# Reading a minibinder interface, swap by swap

The target is a DUF3568 family protein from a Verrucomicrobiota bacterium: MKFKWMSLLALSIATLGLSGCVETLDGRHQAGVPLVKDRIEGRYEASPAQLWTATKDVLKHQGTLLSEDTLKNVLEASVDERTIWVKVEEFDTRTTRLLVQARTKGGSPDLEMAAFIDKQIAVRLASGNLTPASAKH

The starting binder is an 88-residue miniprotein: MKIKIIIEHYKQMKLTTNGFIVQIEDEDVYIYIIFNKKGNVHILFRDEDGDSDYRQVHINYDNEEDFEKVEEVYEEGLKEFKERRKKR

The predicted pose of the binder on its target:
Amino acid sequence: MKFKWMSLLALSIATLGLSGCVETLDGRHQAGVPLVKDRIEGRYEASPAQLWTATKDVLKHQGTLLSEDTLKNVLEASVDERTIWVKVEEFDTRTTRLLVQARTKGGSPDLEMAAFIDKQIAVRLASGNLTPASAKH
Amino acid sequence: MKIKIIIEHYKQMKLTTNGFIVQIEDEDVYIYIIFNKKGNVHILFRDEDGDSDYRQVHINYDNEEDFEKVEEVYEEGLKEFKERRKKR
Repeated sequence: MKFKWMSLLALSIATLGLSGCVETLDGRHQAGVPLVKDRIEGRYEASPAQLWTATKDVLKHQGTLLSEDTLKNVLEASVDERTIWVKVEEFDTRTTRLLVQARTKGGSPDLEMAAFIDKQIAVRLASGNLTPASAKH
Repeated sequence: MKIKIIIEHYKQMKLTTNGFIVQIEDEDVYIYIIFNKKGNVHILFRDEDGDSDYRQVHINYDNEEDFEKVEEVYEEGLKEFKERRKKR
């Protein structure tokens, strides 16, 4: 048996054994620890536009904003060696749902980082009315 | 702790900057009440898993009766958040 075939089989087995399929809030998939809570849900009496703006401000202040997907309403950022995804979606007529997902470089969830980002967004909303709300929607 | 007493204490202080934050713990629920200088009061309820509810109410700081609105939003919001946690 050529070691090339054994190496390919061993790599395939190791890949399956180490990686799970984790869905990110933007609908993509990546390697990581599956079947564990990696996101939090905030329910905000605020507009989607207010939350979008506050989230961008927080992510830019805390780290680097990597992408803005206005079709899927997902912001992606790098903060403190974690990848952060924030999704803004309508929940009901008065309430907007904010989903915050955080993963370490190694693919592990980081609920403390997600909760920290959520809190910073709430604080930013409370103090960030320095600009007219209608202009920032 | 009575939310009305906390509000009366901070009403006597002049709000000269961006406002201030009051932090309260009720068992496993963490509450943050944020008073900004424009009269918007924001309340964040958070559990130990990180899930949250966020409320806001506009009041006139010069109108003592308006602070009762903050207490009502706080009590109702806390009740609703605890009910949300039970459904998980």

The site combines a target strand, R39 to Y44, with a helical face that includes A115, D118, K119, A122, L125 and A126. Binder strand 4 pairs with the target strand, while strands 2 and 3 lie against the helix.

Every structure and binding change here is computed by a model, and none is measured. Each variant is built on the current lead and compared with it, and its swaps carry forward only if it takes over. Swaps always name binder residues.

## G50V, Y54E, Q56H

How would you characterise the impact of G50V, Y54E and Q56H on the bound state?

Prediction: It is greatly destabilised.

All three sit in strand 4. Y54 originally rests against target Y44, A122 and L125, a largely nonpolar patch that probably suits glutamate poorly. The variant has no reliable docked structure, however, and no swap can be singled out.

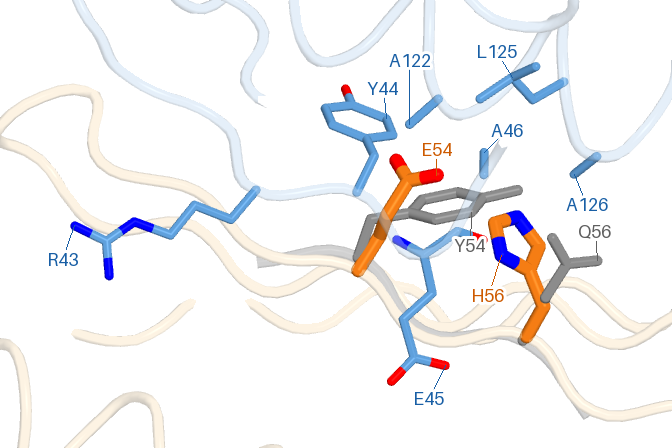
Y54E and Q56H overlaid on the earlier pose near target Y44, E45 and L125, with old side chains gray, new ones orange and target residues blue. Throughout, dashed lines are the polar contacts of just the one model drawn; the text counts only contacts that most of the models share.

## Y54L

Does Y54L cost us anything in binding?

Prediction: No, it gains binding.

Leucine keeps the backbone hydrogen bonds to target R43 and E45 and still touches Y44. It gives up A122 and L125, while binder H42 picks up L125. A smaller nonpolar side chain may let the surfaces settle together. This variant becomes the current lead.

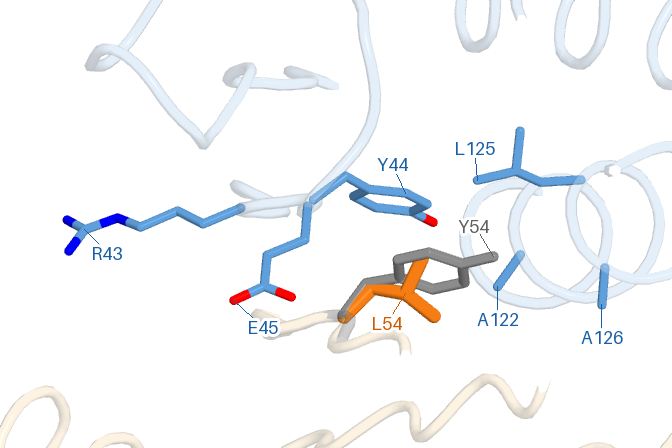
Y54L beside target Y44, A122 and L125.

## Y32W, D51N, L54K, Q56M

Do Y32W, D51N, L54K and Q56M weaken the interaction?

Prediction: Yes, severely.

The model cannot place this variant with confidence. Lysine brings charge to the nonpolar patch, asparagine cannot keep the salt bridge to target K37, and methionine lacks glutamine's hydrogen-bonding amide. Any of these could contribute.

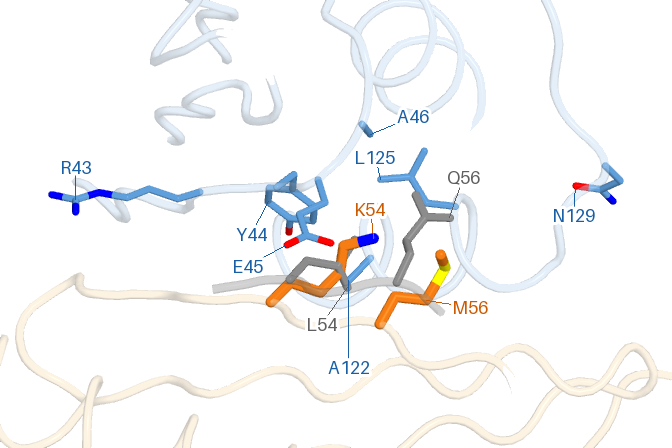
L54K and Q56M near target Y44, E45 and N129.

## R46G, D49R, L54F, R55N

Frankly, are R46G, D49R, L54F and R55N bad news for binding?

Prediction: Yes, binding suffers badly.

In the lead, R46 hydrogen-bonds to the backbone of target A115, D49 touches K37 and R55 pairs with E45. The swaps remove both arginines and put a positive charge near K37. No dependable pose emerges to separate their effects.

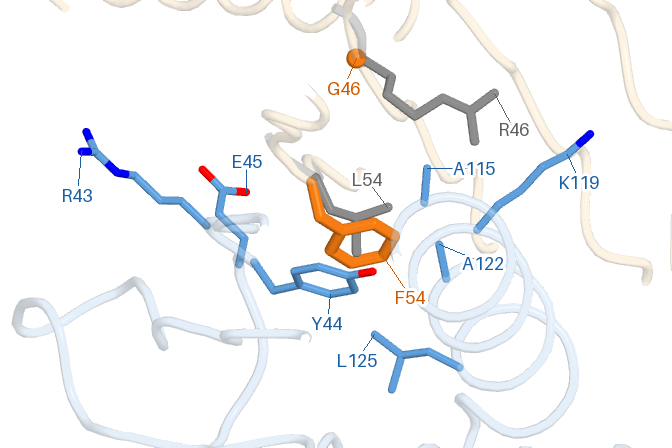
L54F and R46G overlaid on the earlier pose near target Y44, A115 and A122.

## L54W

How does L54W affect the bound state?

Prediction: It is strongly destabilised.

Tryptophan touches more of the target, adding E45, A46, A122 and L125. Yet binder H42 loses L125, and binder Q56 loses a backbone hydrogen bond to E45. The large ring seems to crowd its neighbours, so extra contact need not mean a better fit.

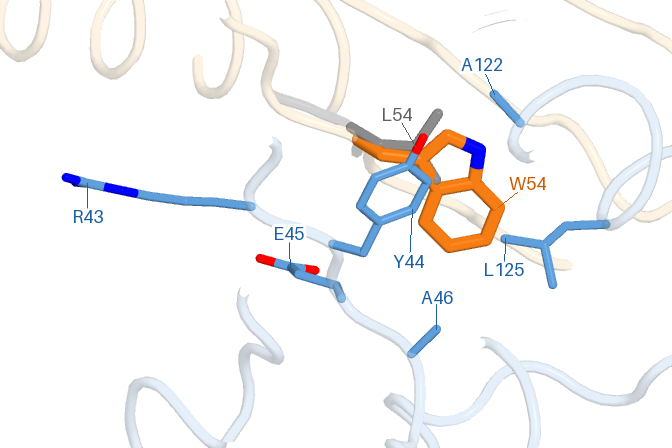
L54W among target Y44, A46, A122 and L125.

## G19L, Y32D, H42Y, Q56W

Is there a binding cost to G19L, Y32D, H42Y and Q56W?

Prediction: No, binding improves.

In strand 1, L19 reaches target A126 and S127, where glycine made no lasting contact. In strand 2, D32 replaces packing against K119 with a salt bridge. Y42 keeps histidine's contacts with L125 and A126, and W56 lies against E45, though its hydrogen bond to N129 is gone. The four share the credit and enter the current lead together.

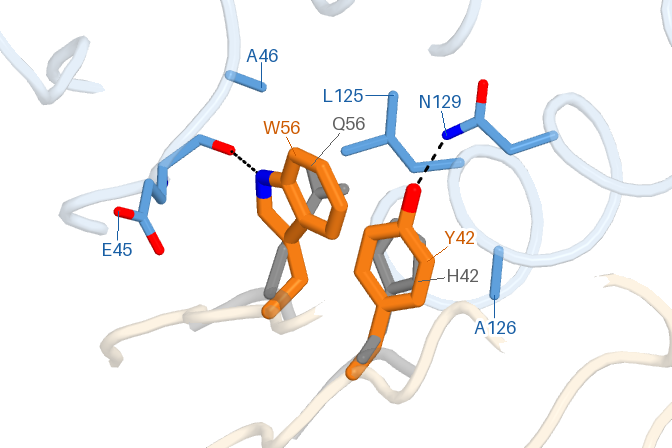
H42Y and Q56W near target E45, L125, A126 and N129.

## H9E, I21E, R84W

Do H9E, I21E and R84W loosen the interaction?

Prediction: No, it is essentially unaffected.

Position 9 stays off the interface, and E21 gains a salt bridge to target K119. In helix 2, W84 packs against E41 and R43, removing a like-charge encounter with R43 but also a hydrogen bond to the E41 backbone. Gains and losses may cancel, and the lead stands.

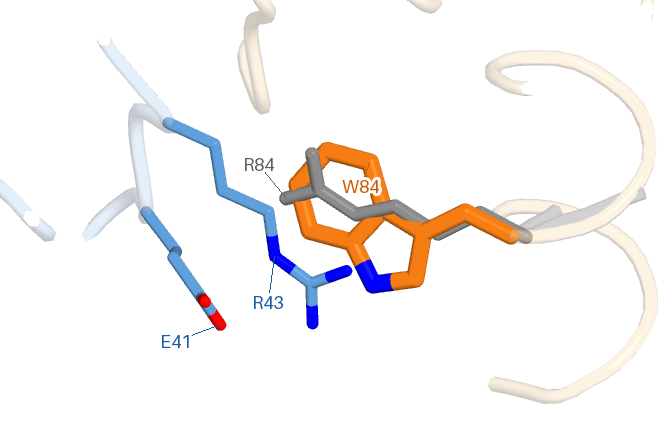
R84W beside target E41 and R43.

## L44Q, D49S, D51K, L54M

Do L44Q, D49S, D51K and L54M spell trouble for binding?

Prediction: Yes, binding suffers.

Q44 trades leucine's packing on target K119 for hydrogen bonds to Y44 and D118. S49 bonds to K37, M54 reaches L125 and K51 only grazes E41. Meanwhile, binder D32 loses its bridge to K119. The new contacts perhaps fail to repay what is lost around that lysine.

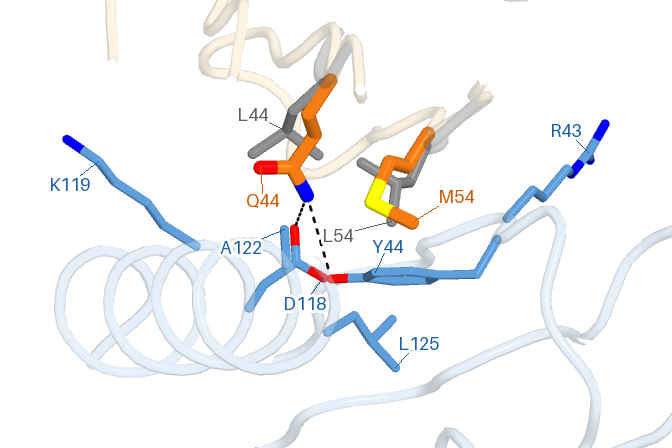
L54M and L44Q near target Y44, D118, K119 and L125.

## D51N

What does D51N do to the bound state?

Prediction: It is practically unaltered.

In this lead, D51 sits near the like-charged target E41 and has no bridge to K37. Asparagine removes that repulsion, but binder R88 now approaches K37, another like-charge pairing. The swap is not kept.

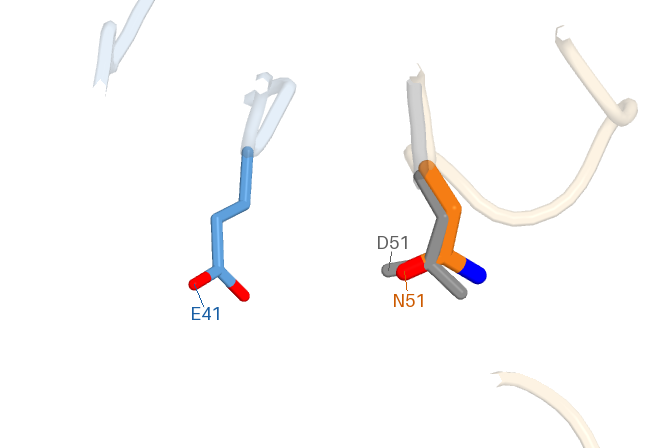
D51N beside target E41.

## Q23M, R46P, L54I, R84M

Do we give up binding with Q23M, R46P, L54I and R84M?

Prediction: Yes, a great deal is lost.

The old side chains at 23 and 46 lie by target K119, and those at 54 and 84 meet the target strand. No trustworthy complex is found for their replacements. Proline is a plausible suspect, since it lacks a backbone NH and could disrupt strand 3, but it is not tested alone.

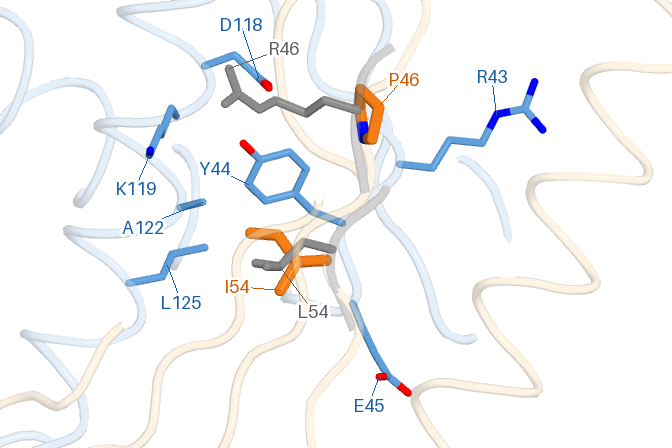
L54I and R46P overlaid on the earlier pose near target Y44, K119 and A122.

## L15P, Y30E, R84W

Do L15P, Y30E and R84W weaken the interaction?

Prediction: No, it tightens.

Positions 15 and 30 make no lasting target contact before or after. W84 again lies on target E41 and R43, while binder Y42 gains L130 and binder R46 shifts from K119 to A115 and D118. R84W also appeared in a neutral variant, so we cannot credit it alone. All three swaps join the current lead.

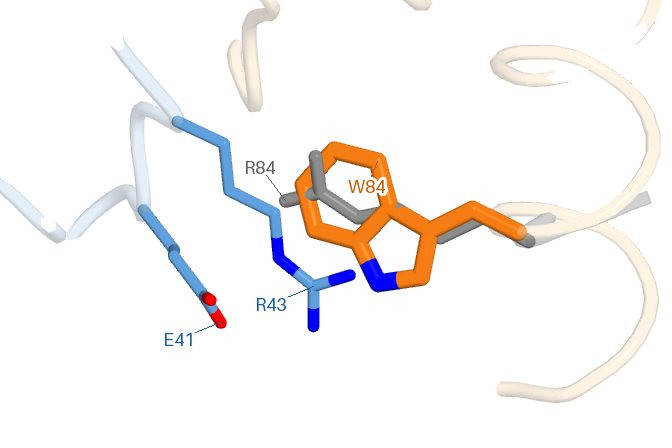
R84W against target E41 and R43.

## N18W

Honestly, is N18W bad news for binding?

Prediction: Yes, binding drops.

Asparagine in this loop only brushes target S127, and tryptophan finds no stable partner. Farther away, binder W56 loses a hydrogen bond to the E45 backbone and D51 loses packing on E41. The effect may be indirect.

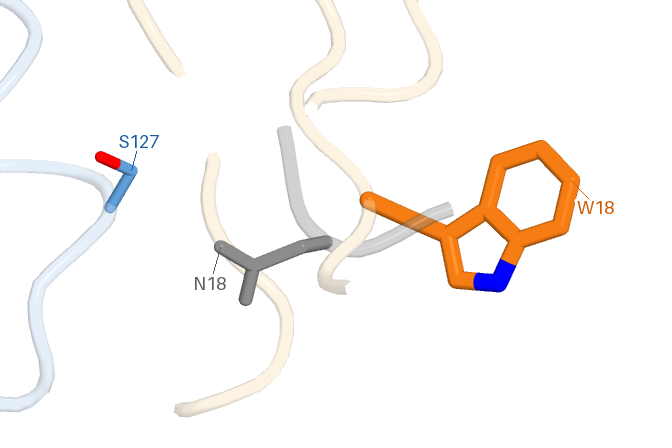
N18W near target S127.

## D51H

How would you describe the bound state after D51H?

Prediction: It is destabilised.

In this lead, D51 again bridges to target K37 and hydrogen-bonds to the E41 backbone. Histidine keeps neither, and binder R46 loses its bridge to D118. Aspartate seems to matter when it engages K37, which would explain why D51N made little difference in a lead lacking that bridge.

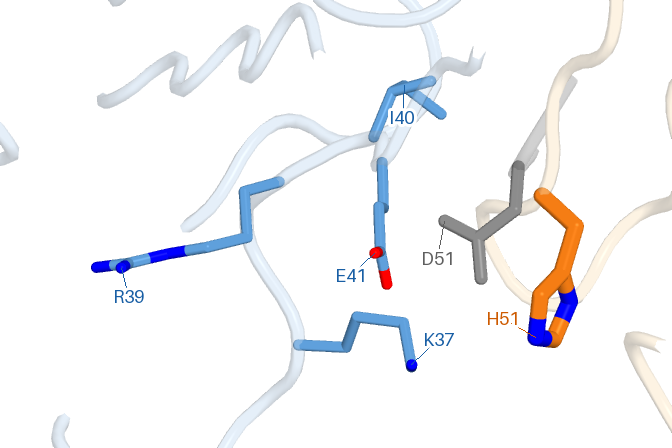
D51H near target K37 and E41.

## L19F, D32I, W56V

Do L19F, D32I and W56V cost us any binding?

Prediction: Yes, binding falls sharply.

In the lead, W56 spreads over target E45, L130, T131 and P132, and the much smaller valine loses all that packing. I32 touches K119 but cannot pair with its charge, while F19 trades A126 for V123. Both the lost cover and the lost bridge probably matter.

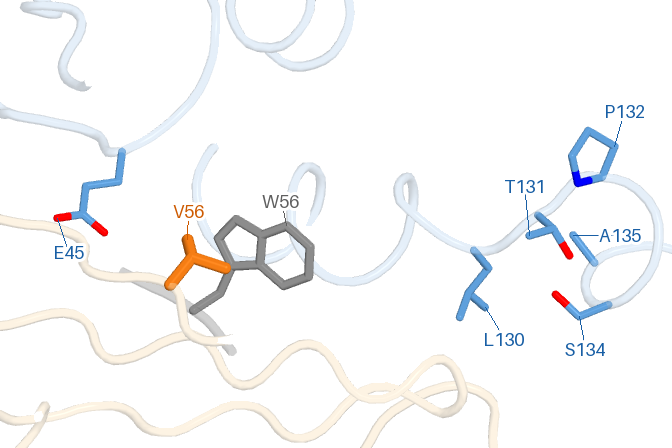
W56V near target E45, L130, T131 and P132.

## D32S, N40K, R46I, L54N

Is the interaction weaker with D32S, N40K, R46I and L54N?

Prediction: Yes, far weaker.

S32 and I46 give up the salt bridges to target K119 and D118, and K40 loses the hydrogen bond to the L130 backbone. Polar N54 loses A122 and its backbone pairing with E45. A new bridge from binder E30 to K119 apparently cannot compensate.

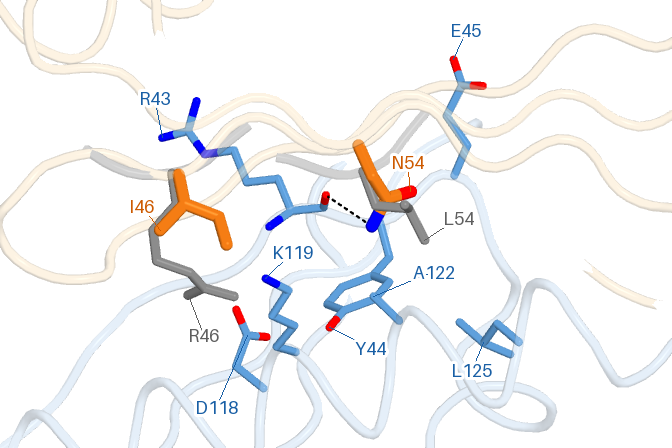
L54N and R46I near target E45, D118, K119 and A122.

## S52L

Should we worry about binding with S52L?

Prediction: Yes, it suffers heavily.

The backbone pairing with target E41 and R43 survives, but serine's hydrogen bond to D118 goes. Leucine presses against G42, Y44 and D118, and binder R46 loses its packing on A115 and D118. This lone swap suggests a tight space that needs a small polar group.

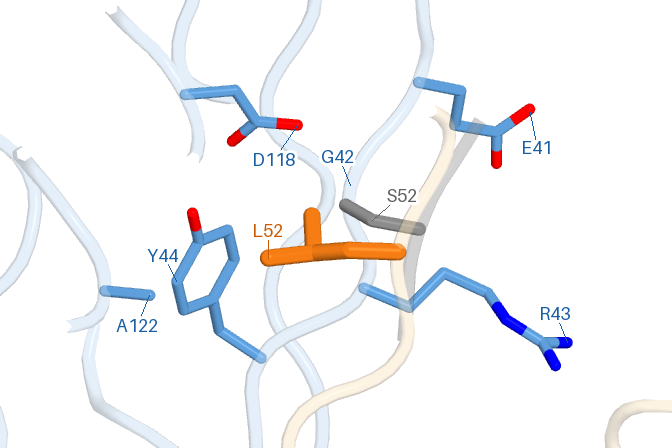
S52L among target G42, Y44 and D118.

## R88G

What is the impact of R88G on the bound state?

Prediction: It is about as stable as before.

Neither side chain at the binder's last position holds on to the target, and contacts elsewhere shift only modestly. The current lead stays.

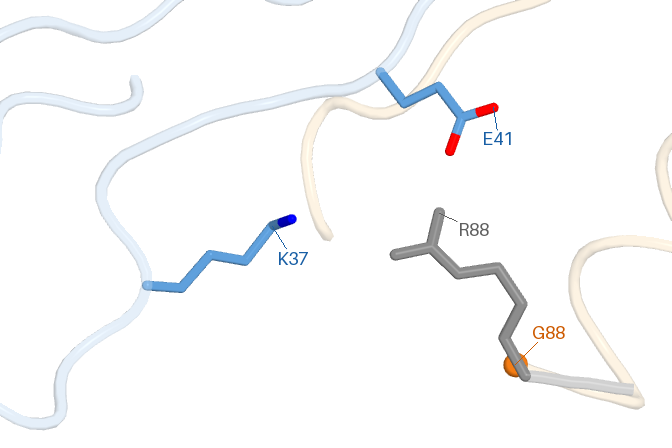
R88G with target K37 and E41.

## D51S, L54V, R55Q

Do we pay in binding for D51S, L54V and R55Q?

Prediction: Yes, the loss is large.

V54 keeps leucine's partners, and Q55 finds a hydrogen bond to target K136. But S51 loses the K37 bridge, binder L44 leaves A122 and binder Y42 leaves L130. The damage may be shared among the swaps.

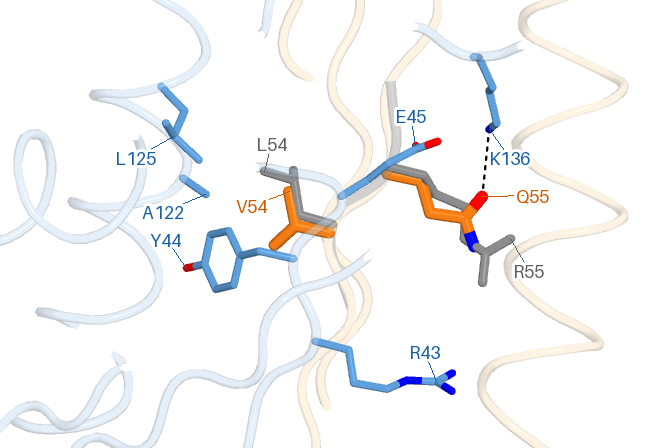
L54V and R55Q near target Y44, A122 and K136.

## What the target wants

The best design overall is the variant that added L15P, Y30E and R84W: MKIKIIIEHYKQMKPTTNLFIVQIEDEDVEIDIIFNKKGNVYILFRDEDGDSDLRWVHINYDNEEDFEKVEEVYEEGLKEFKEWRKKR

It also carries G19L, Y32D, H42Y, Y54L and Q56W. It is predicted to bind far better than the start, with a confidently modelled interface.

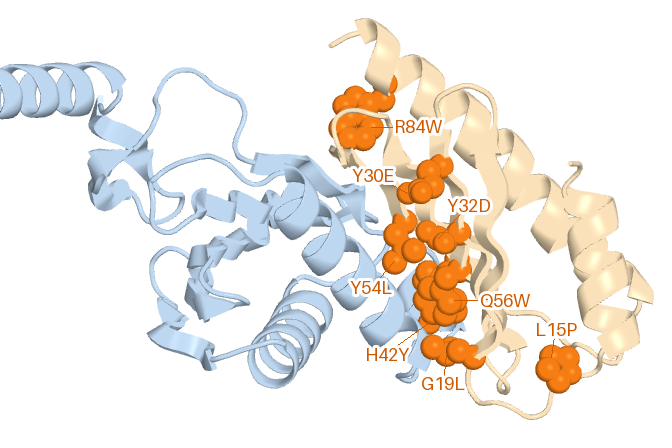
The final complex, with the target pale blue, the binder pale orange and side chains that differ from the start as orange spheres.

The predictions favor a binder strand paired with target E41, R43 and E45. Single swaps give the clearest guidance along it: a small hydrogen-bonding serine at binder position 52, a moderate nonpolar leucine at 54, and aspartate at 51 where it can reach target K37.

Combined swaps give softer evidence for the rest. They favor binder D32 opposite target K119, R46 opposite D118, and nonpolar packing from L19 and L44 on the helix. Aromatics suit the margins, with binder Y42 and W56 by the target's L130 loop and W84 over E41 and R43.

The predictions argue against bulk at binder positions 52 and 54, tryptophan at 18, and removing the salt bridges. A larger side chain appears useful only where it leaves its neighbours' contacts in place.